Biochemist: The target is a bacterial polymerase nucleotidyl transferase domain-containing protein: MHPEILRHRDAIAALCRRFGVTRLEVFGSAARGDDFDPARSDVDLLVEFEPGSQRDFAALVEFEEALETVFGRKVDVLERHVLMASHNYIRRRSILADARPFYTETRHAA

The starting nanobody, numbered sequentially, is: EVQLVESGGGLVQPGGSLRLSCAASGSISRRGMLAWYRQAPGKGRELVAGIFGDGSTNYADSVKGRFTISRDNAKNTLYLQMNSLRPEDTAVYYCAFIYFSKYLGPVYEYWGQGTLVTVSS

Modelled complex:
Amino acid sequence: MHPEILRHRDAIAALCRRFGVTRLEVFGSAARGDDFDPARSDVDLLVEFEPGSQRDFAALVEFEEALETVFGRKVDVLERHVLMASHNYIRRRSILADARPFYTETRHAA
Amino acid sequence: EVQLVESGGGLVQPGGSLRLSCAASGSISRRGMLAWYRQAPGKGRELVAGIFGDGSTNYADSVKGRFTISRDNAKNTLYLQMNSLRPEDTAVYYCAFIYFSKYLGPVYEYWGQGTLVTVSS
């Protein structure tokens, strides 16, 4: 994970709690950390919201904009359920293989 | 939620003009396209013109030079100015907003109910 992404971890965790995000992962060059251009690269994010919550498109746009403010760069937010429903299984497999955890909501330990 | 409502359709003679309007409500992302599509009877729905968040436009070849897409950001309204209309332009015209994933292409689509344009003598 590229250090320019890691330095925002606490601010991103606060956003995730505010928006009801249960899981946020980084994928692509930011996750690999070897071909990420800190001056130019977008941050690619895979998001999962609380089960049973009704998320409309406005909430997704608001979350994306808030993430861009914290990261100071463009982000591409992809919902996990959209990825899992995609018939592009090669791209889905590649994204899932690259994904690195960045925020996971801790509720109750079993 | 994105909601789209078209207006301005009607009957017009060949060579005439019409201006379609689409009132858009709800959140619209910079990663999307506001667009006009049309569907003639017995045919598939086809893109007529689109305008992206950065203001860039695209047009179907069949309408280039005759149709102009534009957007009024203050009113959140999409327009299609249709000039030099031909009988072949007869269709139901739909306003659409299409959100693109960088990795998966179009992933969310929002459509209006459509407005009929008839070009006939």

How does it sit?

Structural biologist: Its CDR1, including positions 27 to 31, meets the target's Val61, Glu68 and Asp76. CDR3, including 97 to 110, surrounds the target's helical Phe57 and reaches across Leu78 to Phe27. All structures and effects here are computed predictions, with no experimental confirmation.

Biochemist: With serine 27 to isoleucine, isoleucine 28 to leucine, serine 101 to glutamine and tyrosine 108 to histidine, does the binder become less sticky?

Structural biologist: No, it is predicted to be much stickier, and becomes the baseline. Ser101 only grazed the target's Leu78; the longer glutamine rests against it and hydrogen-bonds to Glu79's backbone and side chain, plausibly driving the gain. Ile27 adds the target's Glu62, His108 gives up Leu60 and Val82, and Leu28 makes no lasting contact.

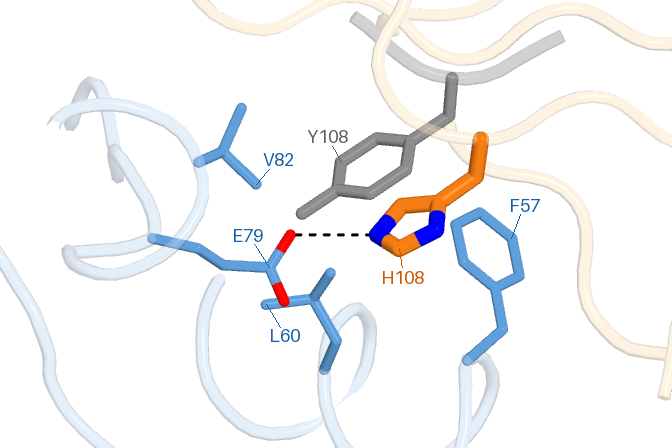
Tyrosine 108 to histidine near Phe57 and Glu79, with the old side chain gray, the new orange and target residues blue. Each close-up shows one of several predicted models, with close polar atoms joined by dashes; a bond that most other predictions lack is treated as absent in the text.

Biochemist: If we make serine 29 to alanine, leucine 104 to histidine and tyrosine 110 to lysine, do we lose affinity?

Structural biologist: Yes, predicted affinity falls sharply, and no reliable pose emerges. Leu104 lay against the target's Leu78, Val82 and Leu83, and Tyr110 against Phe57. Polar replacements probably suit those greasy surfaces poorly.

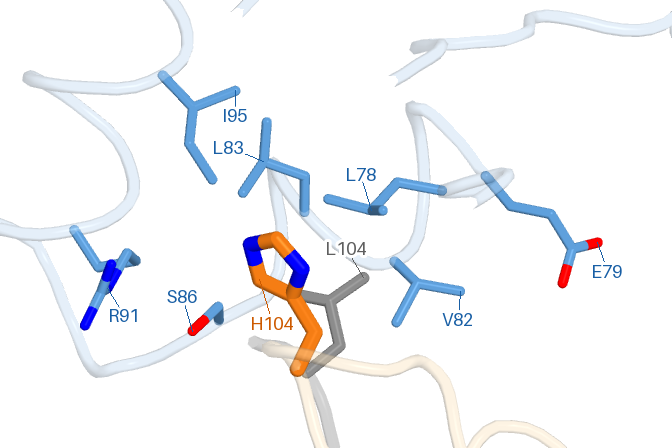
Leucine 104 to histidine, overlaid on the earlier pose, near the target's Leu78, Val82 and Leu83.

Biochemist: Can serine 29 to threonine with tyrosine 103 to arginine out-bind the baseline?

Structural biologist: No, it is predicted to fall far short. Thr29 adds the target's Phe57 and Arg103 pairs with Asp44, but the binder loses its Glu68 salt bridge and its bond to Glu79's backbone. Arginine may also sit badly beside the target's positive Arg91.

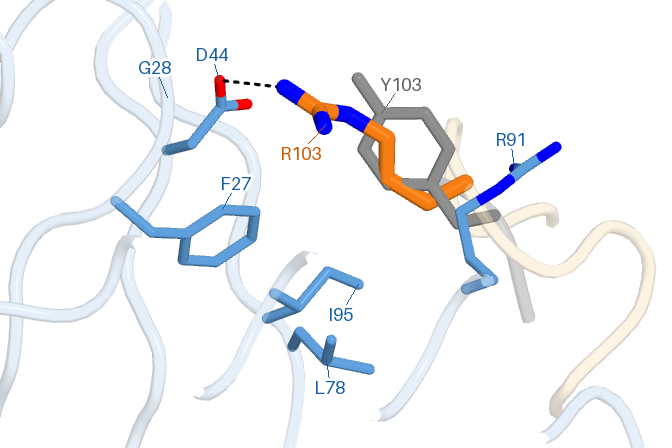
Tyrosine 103 to arginine near the target's Phe27, Asp44 and Arg91.

Biochemist: Before I order isoleucine 27 to serine, histidine 108 to tyrosine and tyrosine 110 to tryptophan, do they hurt binding?

Structural biologist: No, they are predicted to help, giving a new baseline. All three residues touch the target's Phe57, which larger rings may cover better, and Ser29 gains a hydrogen bond to Glu64. Both reversions suggest that Ile27 and His108 were dispensable.

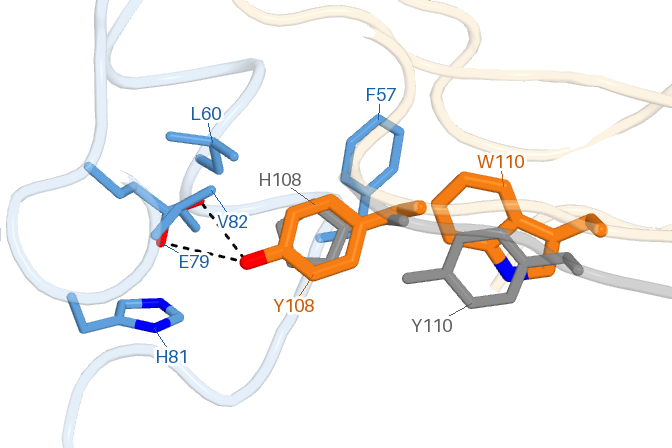
Histidine 108 to tyrosine and tyrosine 110 to tryptophan near the target's Phe57 and Glu79.

Biochemist: Is arginine 31 to tyrosine, tyrosine 99 to methionine and tyrosine 103 to valine an improvement or a regression?

Structural biologist: A large predicted regression, without a trustworthy pose. Arg31 paired with the target's Glu68 and Asp76. Tyr99 covered Phe57 and Leu60 while hydrogen-bonding to Glu64, a combination methionine is poorly equipped for. Valine also has less reach than Tyr103.

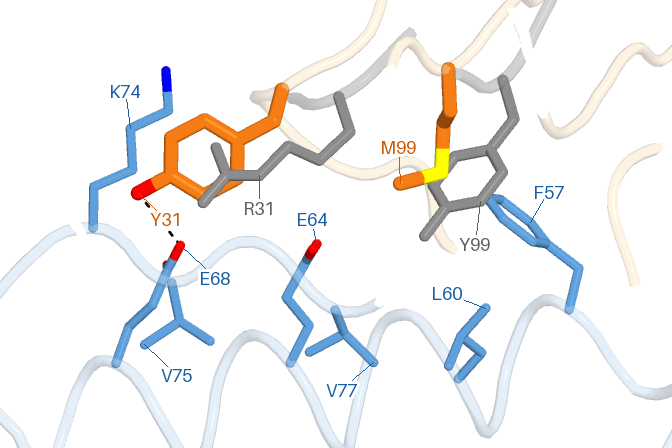
Arginine 31 to tyrosine and tyrosine 99 to methionine near the target's Phe57, Glu64 and Glu68.

Biochemist: Do arginine 30 to serine, glutamine 101 to serine and tyrosine 108 to lysine make it less sticky?

Structural biologist: Yes, far less sticky in the prediction. The short serines forfeit a salt bridge to the target's Glu68 and hydrogen bonds to Glu79. Lys108 pairs with Glu79, apparently without compensating.

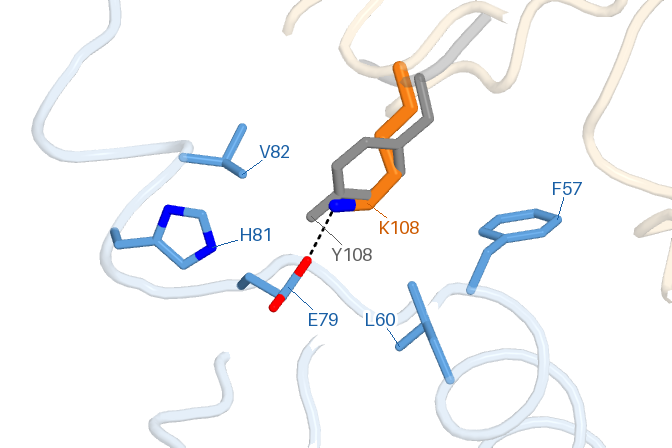
Tyrosine 108 to lysine near the target's Phe57 and Glu79.

Biochemist: Do we lose affinity with tyrosine 99 to arginine, glutamine 101 to serine, tyrosine 103 to tryptophan and tryptophan 110 to tyrosine?

Structural biologist: Yes, predicted affinity drops steeply. Arg99 pairs with the target's Glu64 but abandons Phe57 and Leu60, and Ser101 loses its hold. Trp103 and Tyr110 keep their predecessors' partners, so I suspect the first two substitutions.

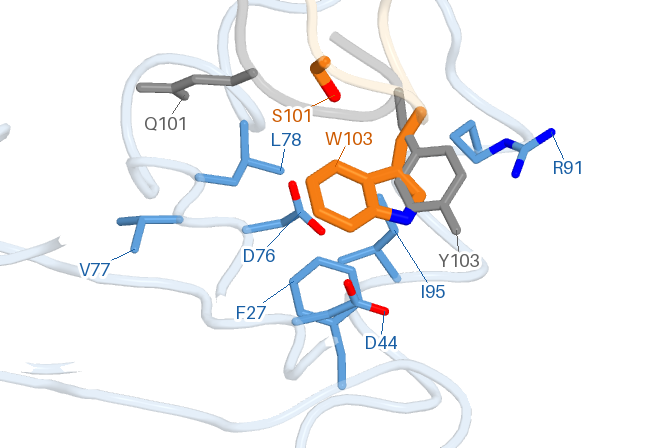
Tyrosine 103 to tryptophan and glutamine 101 to serine near the target's Phe27 and Leu78.

Biochemist: Can arginine 30 to serine, tyrosine 99 to asparagine, tyrosine 103 to tryptophan and tyrosine 108 to isoleucine beat the baseline?

Structural biologist: No, its predicted binding falls short. The pose moves, and Trp103 spreads onto the target's Asp76, Val77 and Leu78. However, positions 99 and 108 leave Phe57 and Ser30 loses Glu68, which probably outweighs that broader contact.

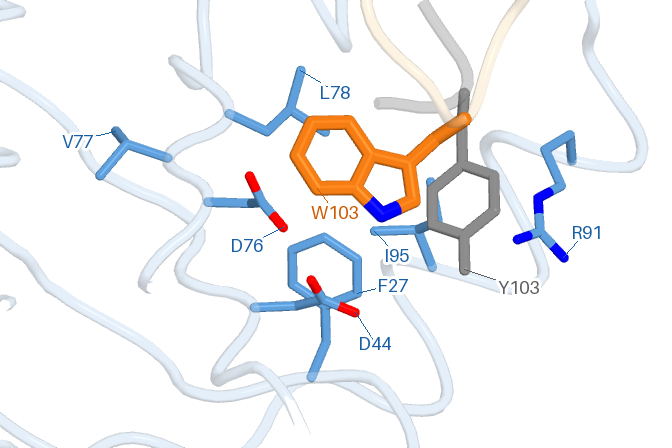
Tyrosine 103 to tryptophan near the target's Phe27, Asp76 and Leu78.

Biochemist: Would phenylalanine 97 to tryptophan with tyrosine 99 to isoleucine hurt binding?

Structural biologist: Yes, predicted binding suffers badly. Both still touch the target's Phe57, but Ile99 loses Leu60 and Glu64. Hydrophobicity alone seems insufficient there, though tryptophan's bulk could share the blame.

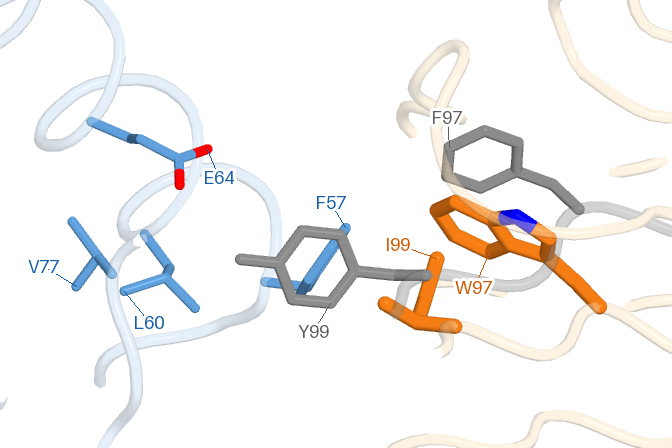
Tyrosine 99 to isoleucine and phenylalanine 97 to tryptophan near the target's Phe57, Leu60 and Glu64.

Biochemist: Arginine 31 to histidine, glutamine 101 to serine and tyrosine 108 to leucine: improvement or regression?

Structural biologist: A large predicted regression, with no dependable pose. Gln101 and Tyr108 both hydrogen-bonded to the target's Glu79, so replacing them together may release that anchor. Histidine's share cannot be separated.

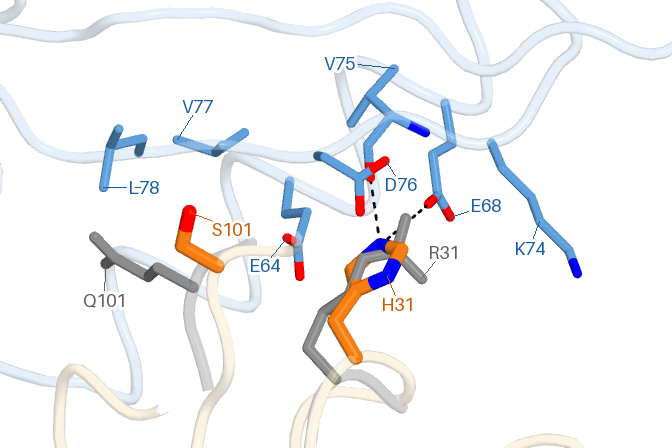
Arginine 31 to histidine and glutamine 101 to serine near the target's Glu68, Asp76 and Leu78.

Biochemist: Is it less sticky with serine 27 to tyrosine, glutamine 101 to leucine, lysine 102 to histidine and tyrosine 103 to threonine?

Structural biologist: Yes, much less by prediction, and the binder shifts. Tyr27 keeps serine's partners, but Leu101 loses the target's Glu79, His102 drops the salt bridges to Asp44 and Asp76, and Thr103 leaves Phe27, Arg91 and Ile95.

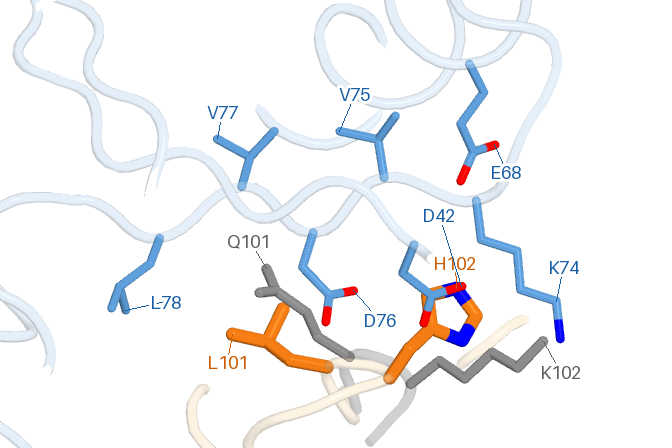
Lysine 102 to histidine and glutamine 101 to leucine near the target's Asp76 and Leu78, with the old binder overlaid on the new pose.

Biochemist: If we make lysine 102 to arginine and tyrosine 103 to phenylalanine, do we lose affinity?

Structural biologist: No, predicted affinity is about level, so the baseline stays. Arginine preserves both salt bridges and phenylalanine the same packing, suggesting that charge and ring matter here, while the hydroxyl is optional.

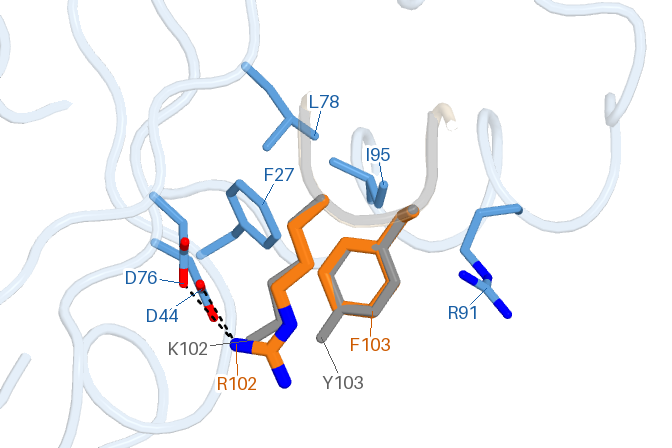
Tyrosine 103 to phenylalanine and lysine 102 to arginine near the target's Phe27, Asp44 and Asp76.

Biochemist: Can serine 27 to asparagine, serine 29 to leucine and arginine 30 to isoleucine out-bind the baseline?

Structural biologist: No, it is predicted to trail far behind. Asn27 only brushes the target's Val61, Leu29 trades the Glu64 hydrogen bond for Phe57 contact, and Ile30 loses Glu68. Greasy residues seem ill matched to those acids. Gln101 also loses its bonds to Glu79.

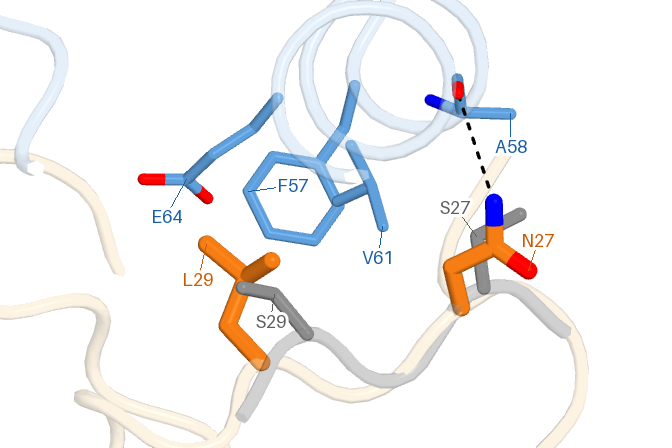
Serine 27 to asparagine and serine 29 to leucine near the target's Val61 and Glu64.

Biochemist: Before I order leucine 104 to isoleucine with tyrosine 108 to asparagine, does that hurt binding?

Structural biologist: Yes, predicted binding suffers. Ile104 keeps leucine's partners, whereas the smaller Asn108 loses the target's Glu79 and scarcely reaches Phe57, making it the likelier cause.

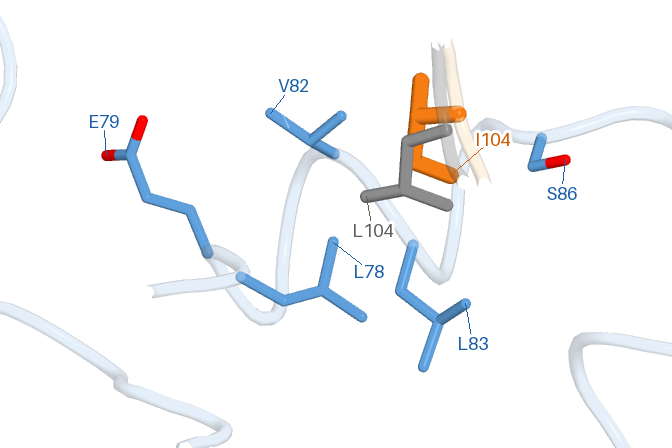
Leucine 104 to isoleucine near the target's Leu78, Val82 and Leu83.

Biochemist: Is arginine 30 to threonine, leucine 104 to tryptophan and tyrosine 108 to phenylalanine an improvement or a regression?

Structural biologist: A large predicted regression, leaving the pose uncertain. The substitutions remove the charge facing the target's Glu68 and the hydroxyl facing Glu79, and tryptophan may overfill leucine's site.

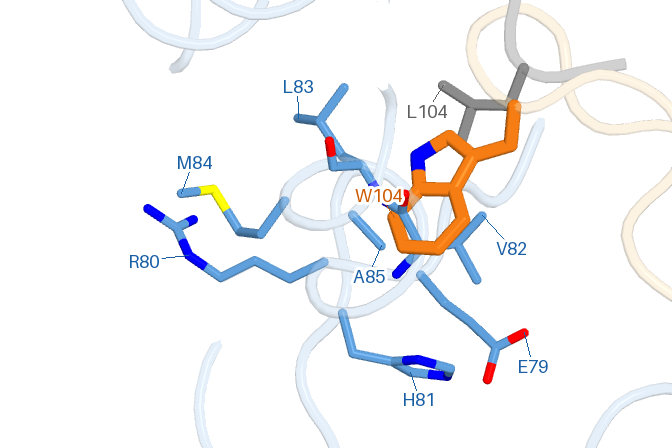
Leucine 104 to tryptophan, overlaid on the earlier pose, near the target's Val82 and Leu83.

Biochemist: Do glutamine 101 to serine and valine 107 to serine make it less sticky?

Structural biologist: Yes, far less in the prediction, with no convincing placement. Serine probably cannot replace either glutamine's reach to the target's Glu79 or valine's hydrophobic contact with Val82.

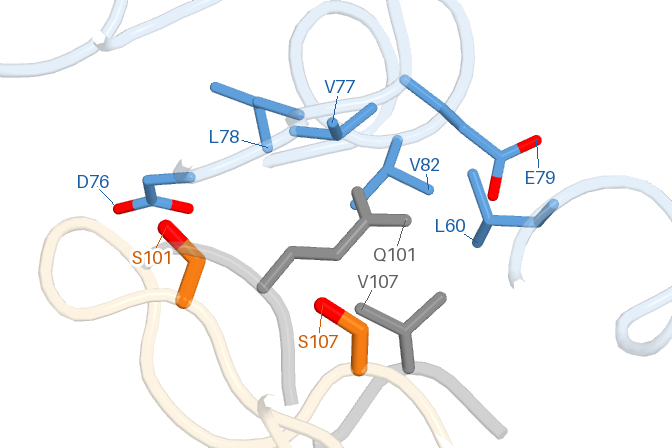
Glutamine 101 to serine and valine 107 to serine near the target's Glu79 and Val82.

Biochemist: Do we lose affinity with arginine 31 to histidine and phenylalanine 97 to tyrosine?

Structural biologist: No, predicted affinity rises, and this becomes the baseline. His31 surrenders arginine's salt bridges but keeps the hydrogen bond to the target's Val75 backbone and rests on Asp76. Arg30 now bonds to that backbone too, despite nearing the positive Lys74, while Tyr97 stays on Phe57. These contacts don't clearly explain the gain.

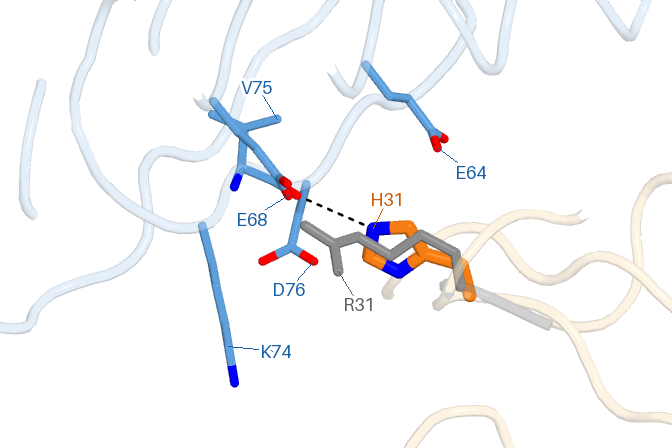
Arginine 31 to histidine near the target's Val75 and Asp76.

Biochemist: Which design is best overall?

Structural biologist: That one, carrying Leu28, His31, Tyr97, Gln101 and Trp110. It has a confidently modelled interface and far better predicted binding than the start: EVQLVESGGGLVQPGGSLRLSCAASGSLSRHGMLAWYRQAPGKGRELVAGIFGDGSTNYADSVKGRFTISRDNAKNTLYLQMNSLRPEDTAVYYCAYIYFQKYLGPVYEWWGQGTLVTVSS

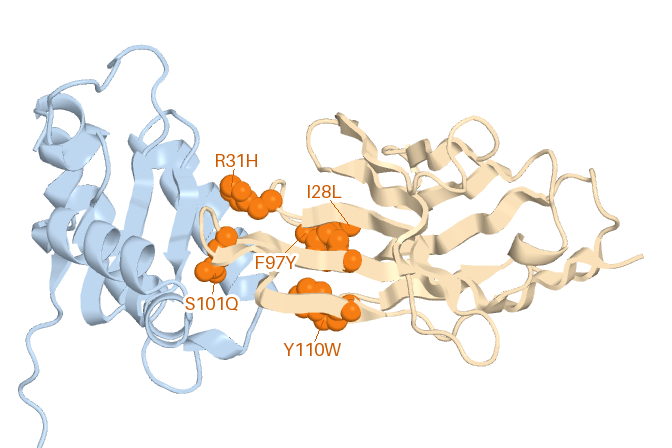
The final complex, target pale blue and binder pale orange, with side chains that differ from the start as orange spheres.

Biochemist: So what does this target want?

Structural biologist: The predictions favor aromatics at binder positions 97, 99, 108 and 110 around the target's Phe57, with Tyr99 and Tyr108 also hydrogen-bonding to Glu64 and Glu79. They favor glutamine at 101 for Glu79, positive charges at 30 for Glu68 and at 102 for Asp44 and Asp76, tyrosine or phenylalanine at 103, and modest aliphatic residues at 104 and 107 against Val82. Serines suffice at 27 and 29, and histidine at 31.

They disfavor shortening Gln101, stripping those rings, and trading packing for a new salt bridge. Since substitutions always came in groups, each single-position preference remains an inference.